# Interface edits in a minibinder against a Cupriavidus zinc-finger protein

The binder covered a surface of strands, loops and helices on a transcription factor zinc-finger domain-containing protein from Cupriavidus. This surface combined a nonpolar patch of methionine, proline and alanine with charged side chains and accessible backbone groups.

Target sequence: MQRITEAVDCALCHMPASRWALRQSSDGYMYDCPACGGRYSIGTSALARAKNGEVPPGLLADVRHAIARGDIPRVGRTASEWHPLDVVGRQDADADL

Starting binder, 93 residues: NNHHHHLSPEERALIEEKFMKIFEVIKNYKKYSDKELKKILEENKDVLSLSEQFEHMKASLERHIKKVKDKKQRKVFEDYLKGLQYLHDFYNQ

A model of the two together, with the target as the first chain:
Amino acid sequence: MQRITEAVDCALCHMPASRWALRQSSDGYMYDCPACGGRYSIGTSALARAKNGEVPPGLLADVRHAIARGDIPRVGRTASEWHPLDVVGRQDADADL
Amino acid sequence: NNHHHHLSPEERALIEEKFMKIFEVIKNYKKYSDKELKKILEENKDVLSLSEQFEHMKASLERHIKKVKDKKQRKVFEDYLKGLQYLHDFYNQ
Repeated sequence: MQRITEAVDCALCHMPASRWALRQSSDGYMYDCPACGGRYSIGTSALARAKNGEVPPGLLADVRHAIARGDIPRVGRTASEWHPLDVVGRQDADADL
Repeated sequence: NNHHHHLSPEERALIEEKFMKIFEVIKNYKKYSDKELKKILEENKDVLSLSEQFEHMKASLERHIKKVKDKKQRKVFEDYLKGLQYLHDFYNQ
């Protein structure tokens, strides 16, 4: 089953990127952002805040750092707080996230 | 070299701001003089580890271009790659 990829601005750095909806039941999107160095996932609540520039200081740097070490980080939050950055996969191994 | 995690939130935010400037320069490199480019790159080369960053971004962008099937979208990323390569070559002068 083919993923539907959109050309968008990265939610964090605003450089050209691609994104697709996460598979089944998973909240949000996967972004593939060359400027960030690879893929990260982001939940719907976190994405809404990121589009308004309402993110914790250093989030972009932390995401880029995780990507540089080969991880696929996930950016998420509840209604009231940001989650610590999770790792949901590896850049070279997890093609279908 | 994982010293990034020992930085305060404010220090990480400053590093983010510096990356955002580099990204803007990549998109708009033709608007900058050689003197301006040299100054920007020299001011950021060590604090951002620009040599490693350019290599990492180039690899990611090349992989991305291979996956993009739409010609108009691929051209956007190819033009972006031209800017990245231009700055990387300039950095290595």

The binder's first helix lay against target Met15 and the stretch from target Gly58 to Arg64. Its third helix covered target Asp32, Pro34 and Ala35, and its fourth gathered around target Pro16. All structures were generated by computer, and effects on binding were predicted from them rather than measured. Below, residues belong to the binder unless assigned to the target.

## Round 1: Arg12Ile and Phe77Asn

Carrying isoleucine in place of Arg12 and asparagine in place of Phe77, the binder was predicted to be far weaker than the starting design. Arg12 had formed a salt bridge with target Asp62, and Phe77 had rested on target Pro16 and Ala17. No reliable pose emerged, so the cost could have come from losing the charge, the ring or both.

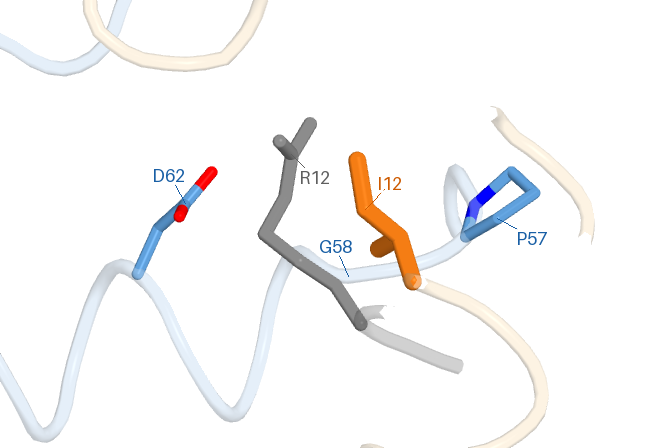
Isoleucine in place of Arg12 near target Pro57, Gly58 and Asp62, with the old side chain gray, the new one orange and target residues blue. Dashes in these pictures mark polar contacts in a single prediction; only those that persist from model to model count as bonds in the text.

## Round 2: Arg12Lys and Lys67Ser

The computed verdict on lysine in place of Arg12 and serine in place of Lys67 was improved binding. Lys12 preserved the bridge to target Asp62 and added packing against target Gly58, Ala61 and Asp62. In the third helix, Ser67 gave up a bridge to target Asp32, but Arg63 formed one and Ser60 supplied a hydrogen bond. Both edits were carried forward, their separate contributions unknown.

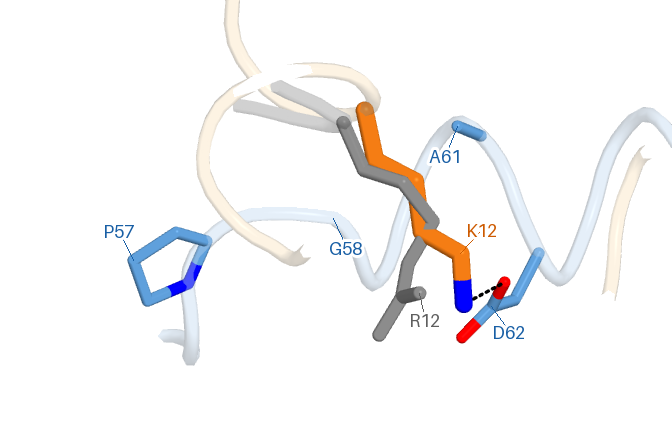
Lysine in place of Arg12 near target Gly58, Ala61 and Asp62.

## Round 3: Phe23Ile and Phe77Ile

With isoleucine in place of both Phe23 and Phe77, recognition of the target was expected to deteriorate relative to the best design so far. Position 23 retained target Met15 but lost target Ala35 and Arg64, while position 77 retained only target Pro16. The smaller, branched side chains apparently spanned less surface than the rings.

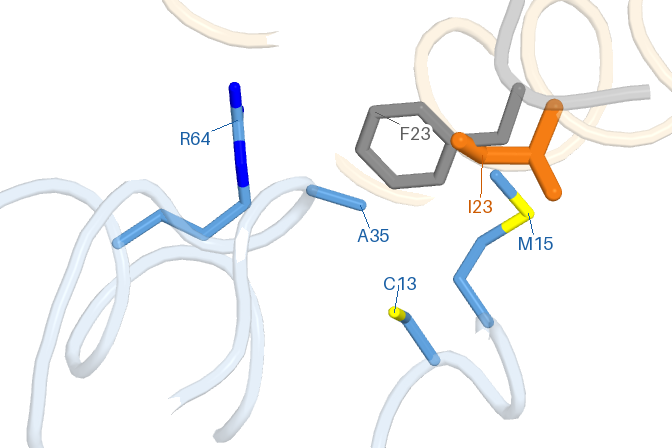
Isoleucine in place of Phe23 near target Met15, Ala35 and Arg64.

## Round 4: Lys12Arg and Glu16Arg

Arginine in place of both Lys12 and Glu16 was flagged for a large predicted affinity loss. Glu16 had hydrogen-bonded to the target backbone from Gly58 to Ala61, at the start of a helix, where free amide groups typically welcome a carboxylate. The variant could not be placed reliably. Since the starting design had tolerated Arg12, the charge reversal at position 16 was the likelier cause.

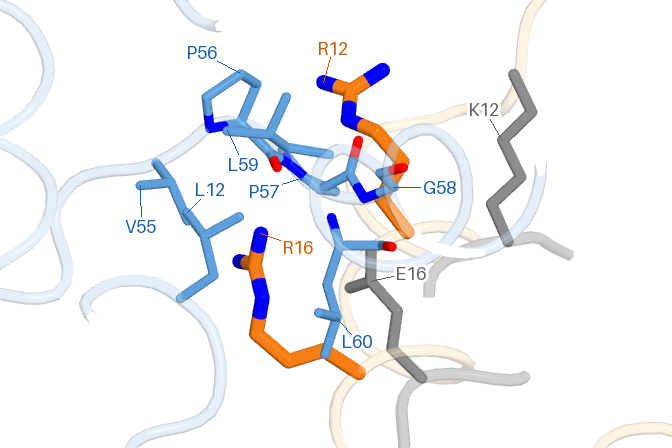
Arginine in place of Lys12 and Glu16, overlaid on the earlier pose near target Pro57 to Leu60.

## Round 5: Phe23His and Met57Tyr

For the variant with histidine in place of Phe23 and tyrosine in place of Met57, predicted affinity declined. The binder adopted a different pose, with His23 leaving target Ala35 and Arg64 and bonding to the backbone of target His14. Tyr57 spread over target Met15, Pro34 and Ala35. These contacts seemingly did not repay the disturbance of the nonpolar packing.

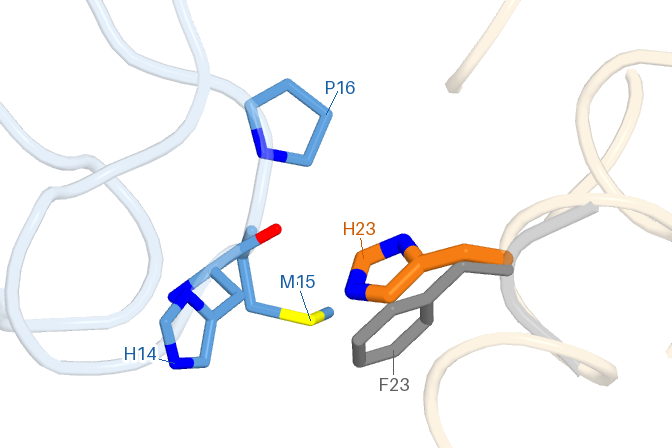
Histidine in place of Phe23 near target His14, Met15 and Pro16, with the old binder overlaid on the new pose.

## Round 6: Glu16Phe and His64Lys

Carrying phenylalanine in place of Glu16 and lysine in place of His64, the binder was modelled as far weaker than the best design so far. It had no dependable pose. A phenyl ring could not reproduce the hydrogen bonds of Glu16, and lysine may also have disrupted those from His64 to target Ser18 and Asp32.

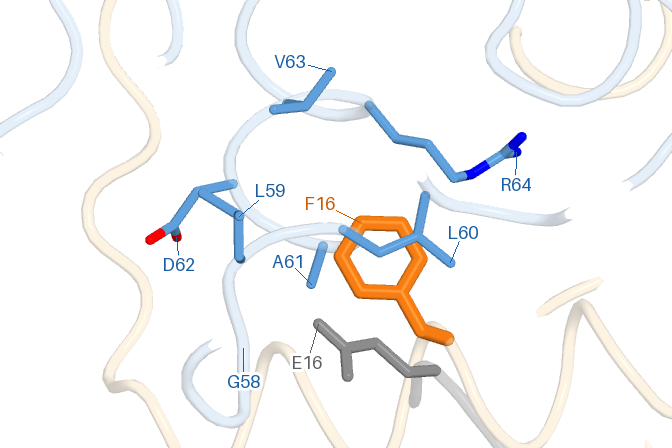
Phenylalanine in place of Glu16, overlaid on the earlier pose near target Gly58 to Arg64.

## Round 7: Phe19Tyr and Gln73Leu

The verdict on tyrosine in place of Phe19 and leucine in place of Gln73 was reduced predicted binding. Tyr19 still leaned on target Arg64, but Leu73 only grazed target Ala7, against which glutamine had packed. Met20, Gln53 and Val76 also lost contacts, suggesting a loosening across the interface.

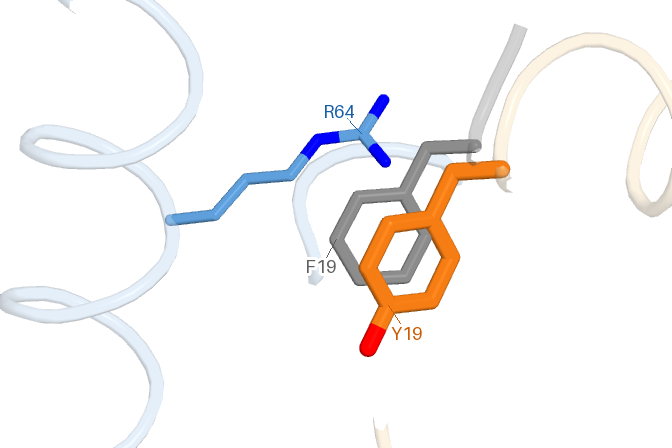
Tyrosine in place of Phe19 beside target Arg64.

## Round 8: Glu16Tyr and Phe77Leu

With tyrosine in place of Glu16 and leucine in place of Phe77, recognition was expected to deteriorate sharply. No trustworthy pose was found. Removing the carboxylate from the target backbone was again a plausible cause, although the smaller side chain facing target Pro16 and Ala17 could have contributed.

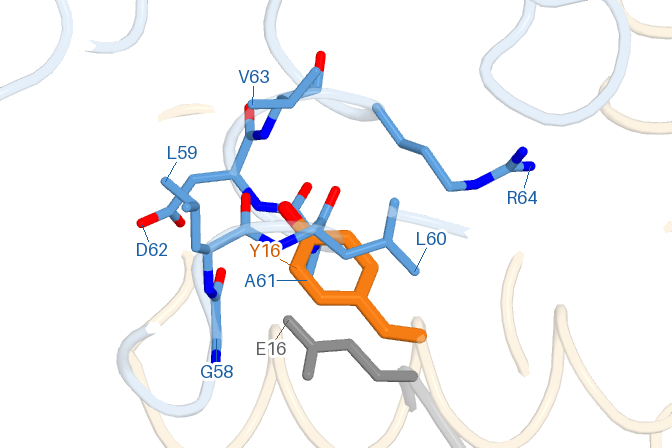
Tyrosine in place of Glu16, overlaid on the earlier pose near target Gly58 to Arg64.

## Round 9: His56Thr and Met57Leu

Threonine in place of His56 and leucine in place of Met57 were flagged for a predicted affinity loss. The shorter Thr56 lost target Gly37 and Ala68, although Leu57 covered target Pro34 and Ala35. The pose shifted and Lys12 lost its packing, so these third-helix edits may have acted partly at a distance.

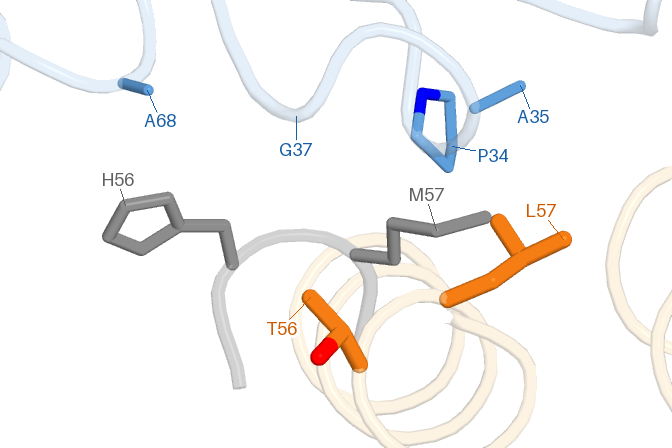
Threonine in place of His56 and leucine in place of Met57 near target Pro34, Ala35, Gly37 and Ala68.

## Round 10: Phe19Glu and His64Asn

For the variant with glutamate in place of Phe19 and asparagine in place of His64, computed affinity improved. Glu19 maintained the packing against target Arg64 and added a salt bridge. Asn64 packed less than histidine but preserved the hydrogen bonds to target Ser18 and Asp32, and Val68 reached target Ala7. Charge pairing offered a plausible explanation, though neither edit was tested alone. Both were carried forward.

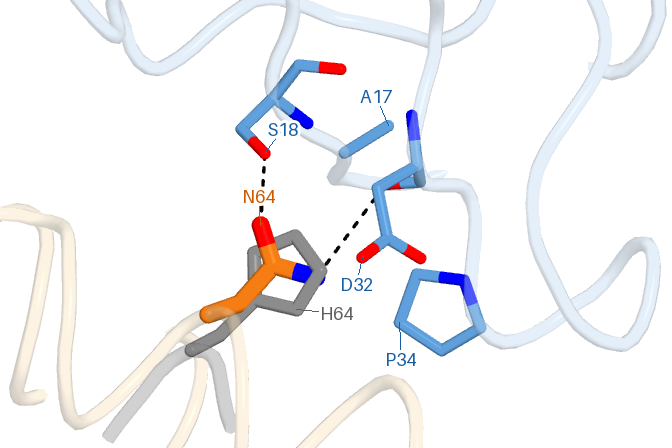
Asparagine in place of His64 near target Ser18, Asp32 and Pro34.

## Round 11: Val25Ala and Gln53Leu

Carrying alanine in place of Val25 and leucine in place of Gln53, the binder was predicted to be stronger than the best design so far. Position 25, in the first helix, had no lasting target contact before or after. Leu53 exchanged a hydrogen bond to target Arg64 for faint contact with it and target Ala35, and Tyr80 also lost a hydrogen bond. The contacts did not explain the gain. Both edits were kept.

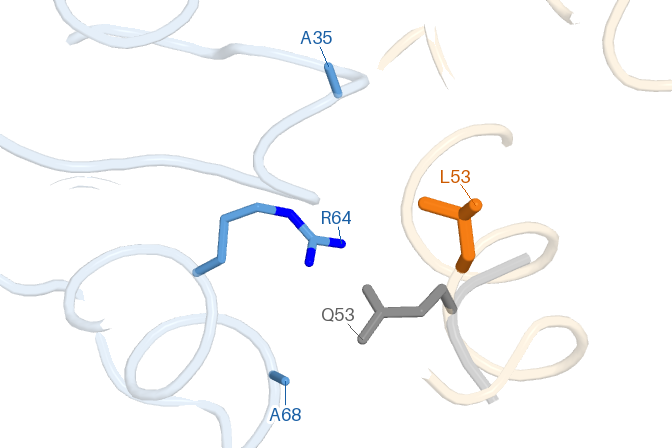
Leucine in place of Gln53 near target Ala35, Arg64 and Ala68.

## Round 12: Lys12Phe and Phe23Lys

The computed verdict on phenylalanine in place of Lys12 and lysine in place of Phe23 was greatly reduced binding. The bridge to target Asp62 disappeared, while Lys23 left target Met15 and brought a probably repulsive charge near target Arg64. The pose shifted, and His4 lost its hold on the target helix.

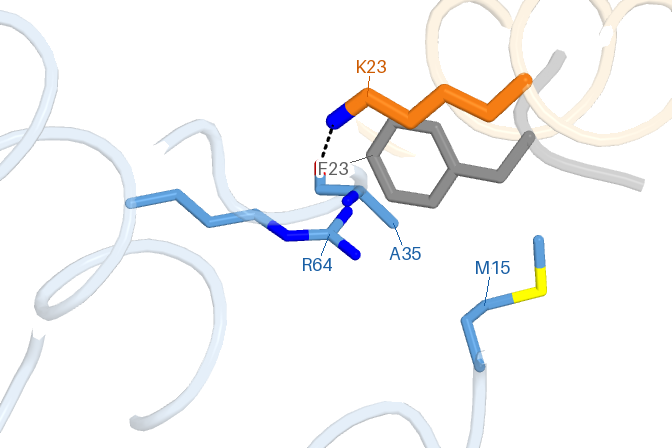
Lysine in place of Phe23 near target Met15, Ala35 and Arg64.

## Round 13: Pro9Glu and Leu61Phe

With glutamate in place of Pro9 and phenylalanine in place of Leu61, recognition was expected to deteriorate. Position 9 still skimmed target Pro57 and Gly58, and position 61 still met target Pro34. The cost may have been indirect, since His4 and Glu16 lost hydrogen bonds to target Asp62 and Gly58, respectively.

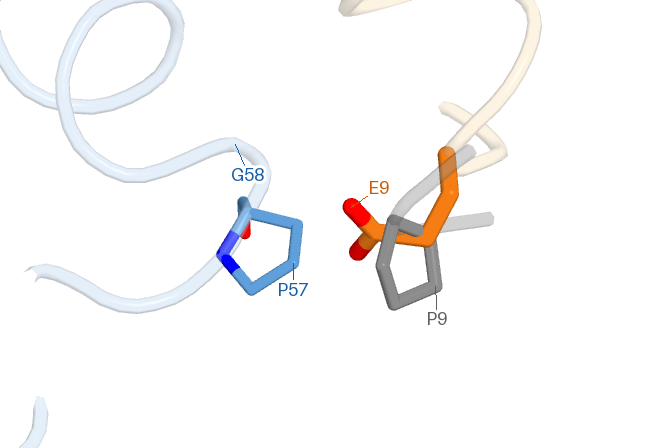
Glutamate in place of Pro9 near target Pro57 and Gly58.

## Round 14: Ser60Ile and Tyr80Met

Isoleucine in place of Ser60 and methionine in place of Tyr80 were flagged for a modelled affinity loss. Ile60 reached target Gly37 but lacked the hydroxyl that had bonded to target Asp32, and Asn64 lost its bond to that residue too. Met80, in the fourth helix, retained target Pro16 but not Pro34. Either change could have mattered.

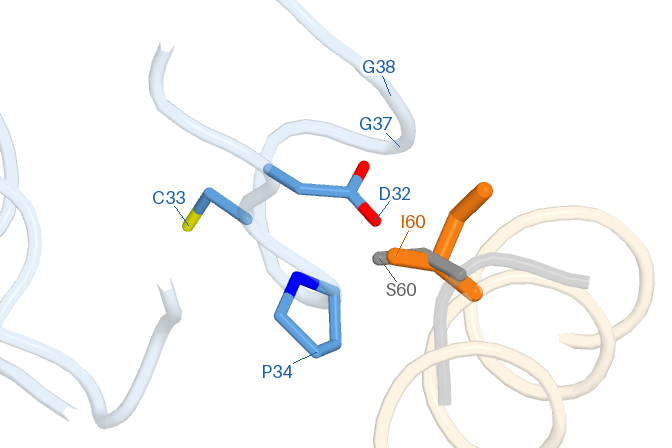
Isoleucine in place of Ser60 near target Asp32, Pro34 and Gly37.

## Round 15: Leu53Gln and Val76Ile

For the variant with glutamine in place of Leu53 and isoleucine in place of Val76, predicted affinity held about steady. The restored glutamine bonded to the backbone of target Ala35, and Ile76 met target Pro16 as valine had. Both positions appeared tolerant, unless opposing effects cancelled. Neither edit was kept.

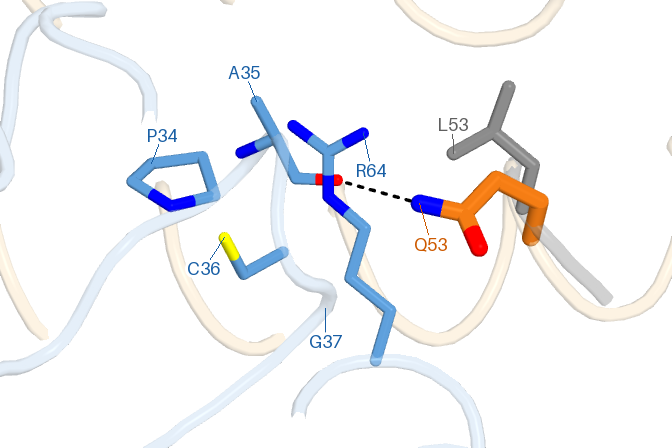
Glutamine in place of Leu53 near target Ala35 and Arg64.

## Round 16: Met20Val and Glu24Phe

Carrying valine in place of Met20 and phenylalanine in place of Glu24, the binder was predicted to be far weaker than the best design so far. Val20 fell short of target Cys13 and Met15, while position 24 still only brushed the latter. Losing methionine's reach was the more visible explanation, but it was not isolated.

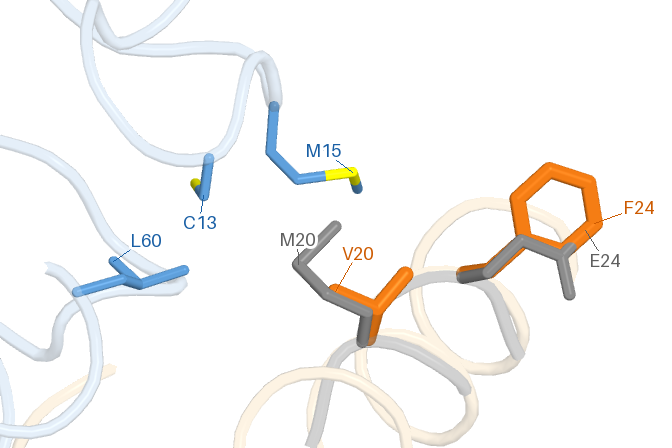
Valine in place of Met20 and phenylalanine in place of Glu24 near target Cys13, Met15 and Leu60.

## Round 17: Glu52Lys and Met57Ile

The verdict on lysine in place of Glu52 and isoleucine in place of Met57 was reduced predicted binding. Lys52 gained only a glancing contact with target Ala68. Ile57 lost target Ala35 and Tyr80 lost target Pro16, suggesting a poorer fit over the nonpolar patch even though Phe77 gained target Pro34.

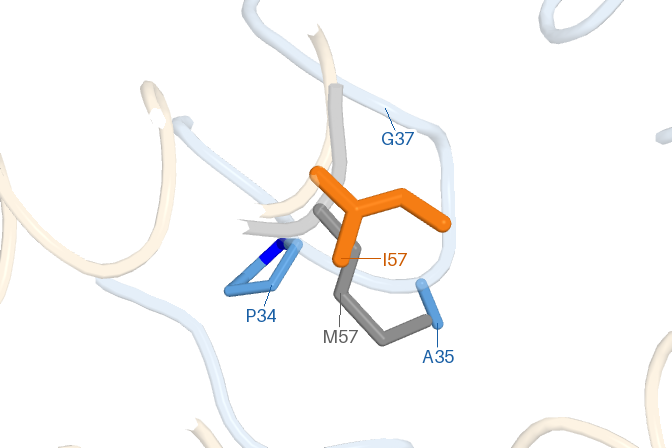
Isoleucine in place of Met57 near target Pro34, Ala35 and Gly37.

## The final design and the target's preferences

The best design came from round 11 and was predicted to bind far better than the start. It carried Lys12, Glu19, Ala25, Leu53, Asn64 and Ser67.

Final sequence: NNHHHHLSPEEKALIEEKEMKIFEAIKNYKKYSDKELKKILEENKDVLSLSELFEHMKASLERNIKSVKDKKQRKVFEDYLKGLQYLHDFYNQ

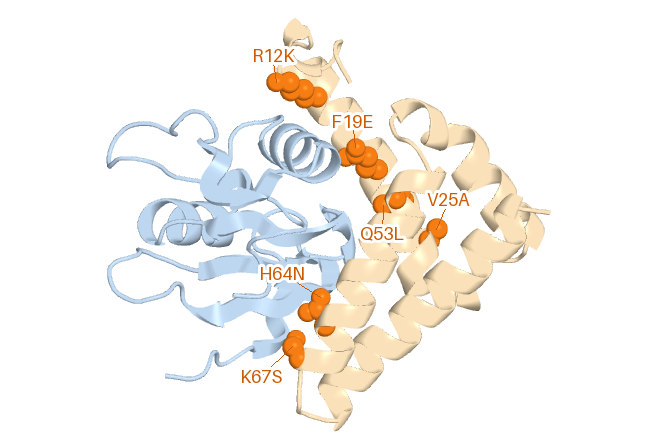
The final complex, with the target pale blue, the binder pale orange and side chains that differ from the start as orange spheres.

Along the first helix, the predictions favored glutamate at 16 against the target backbone from Gly58 to Ala61, lysine at 12 opposite target Asp62, and glutamate at 19 opposite target Arg64. In the third helix, they favored hydrogen-bonding side chains at 60 and 64, facing target Asp32 and Ser18, with Arg63 supplying the countercharge. The nonpolar patch of target Met15, Pro16, Pro34 and Ala35 was best served by flexible methionines at 20 and 57 and aromatic rings at 23, 77 and 80.

The predictions argued against aromatic or positive residues at 16, nonpolar residues at 12, positive charge at 23, and trading those methionines or rings for branched side chains. Because every round paired two edits, these preferences for individual positions remained inferences.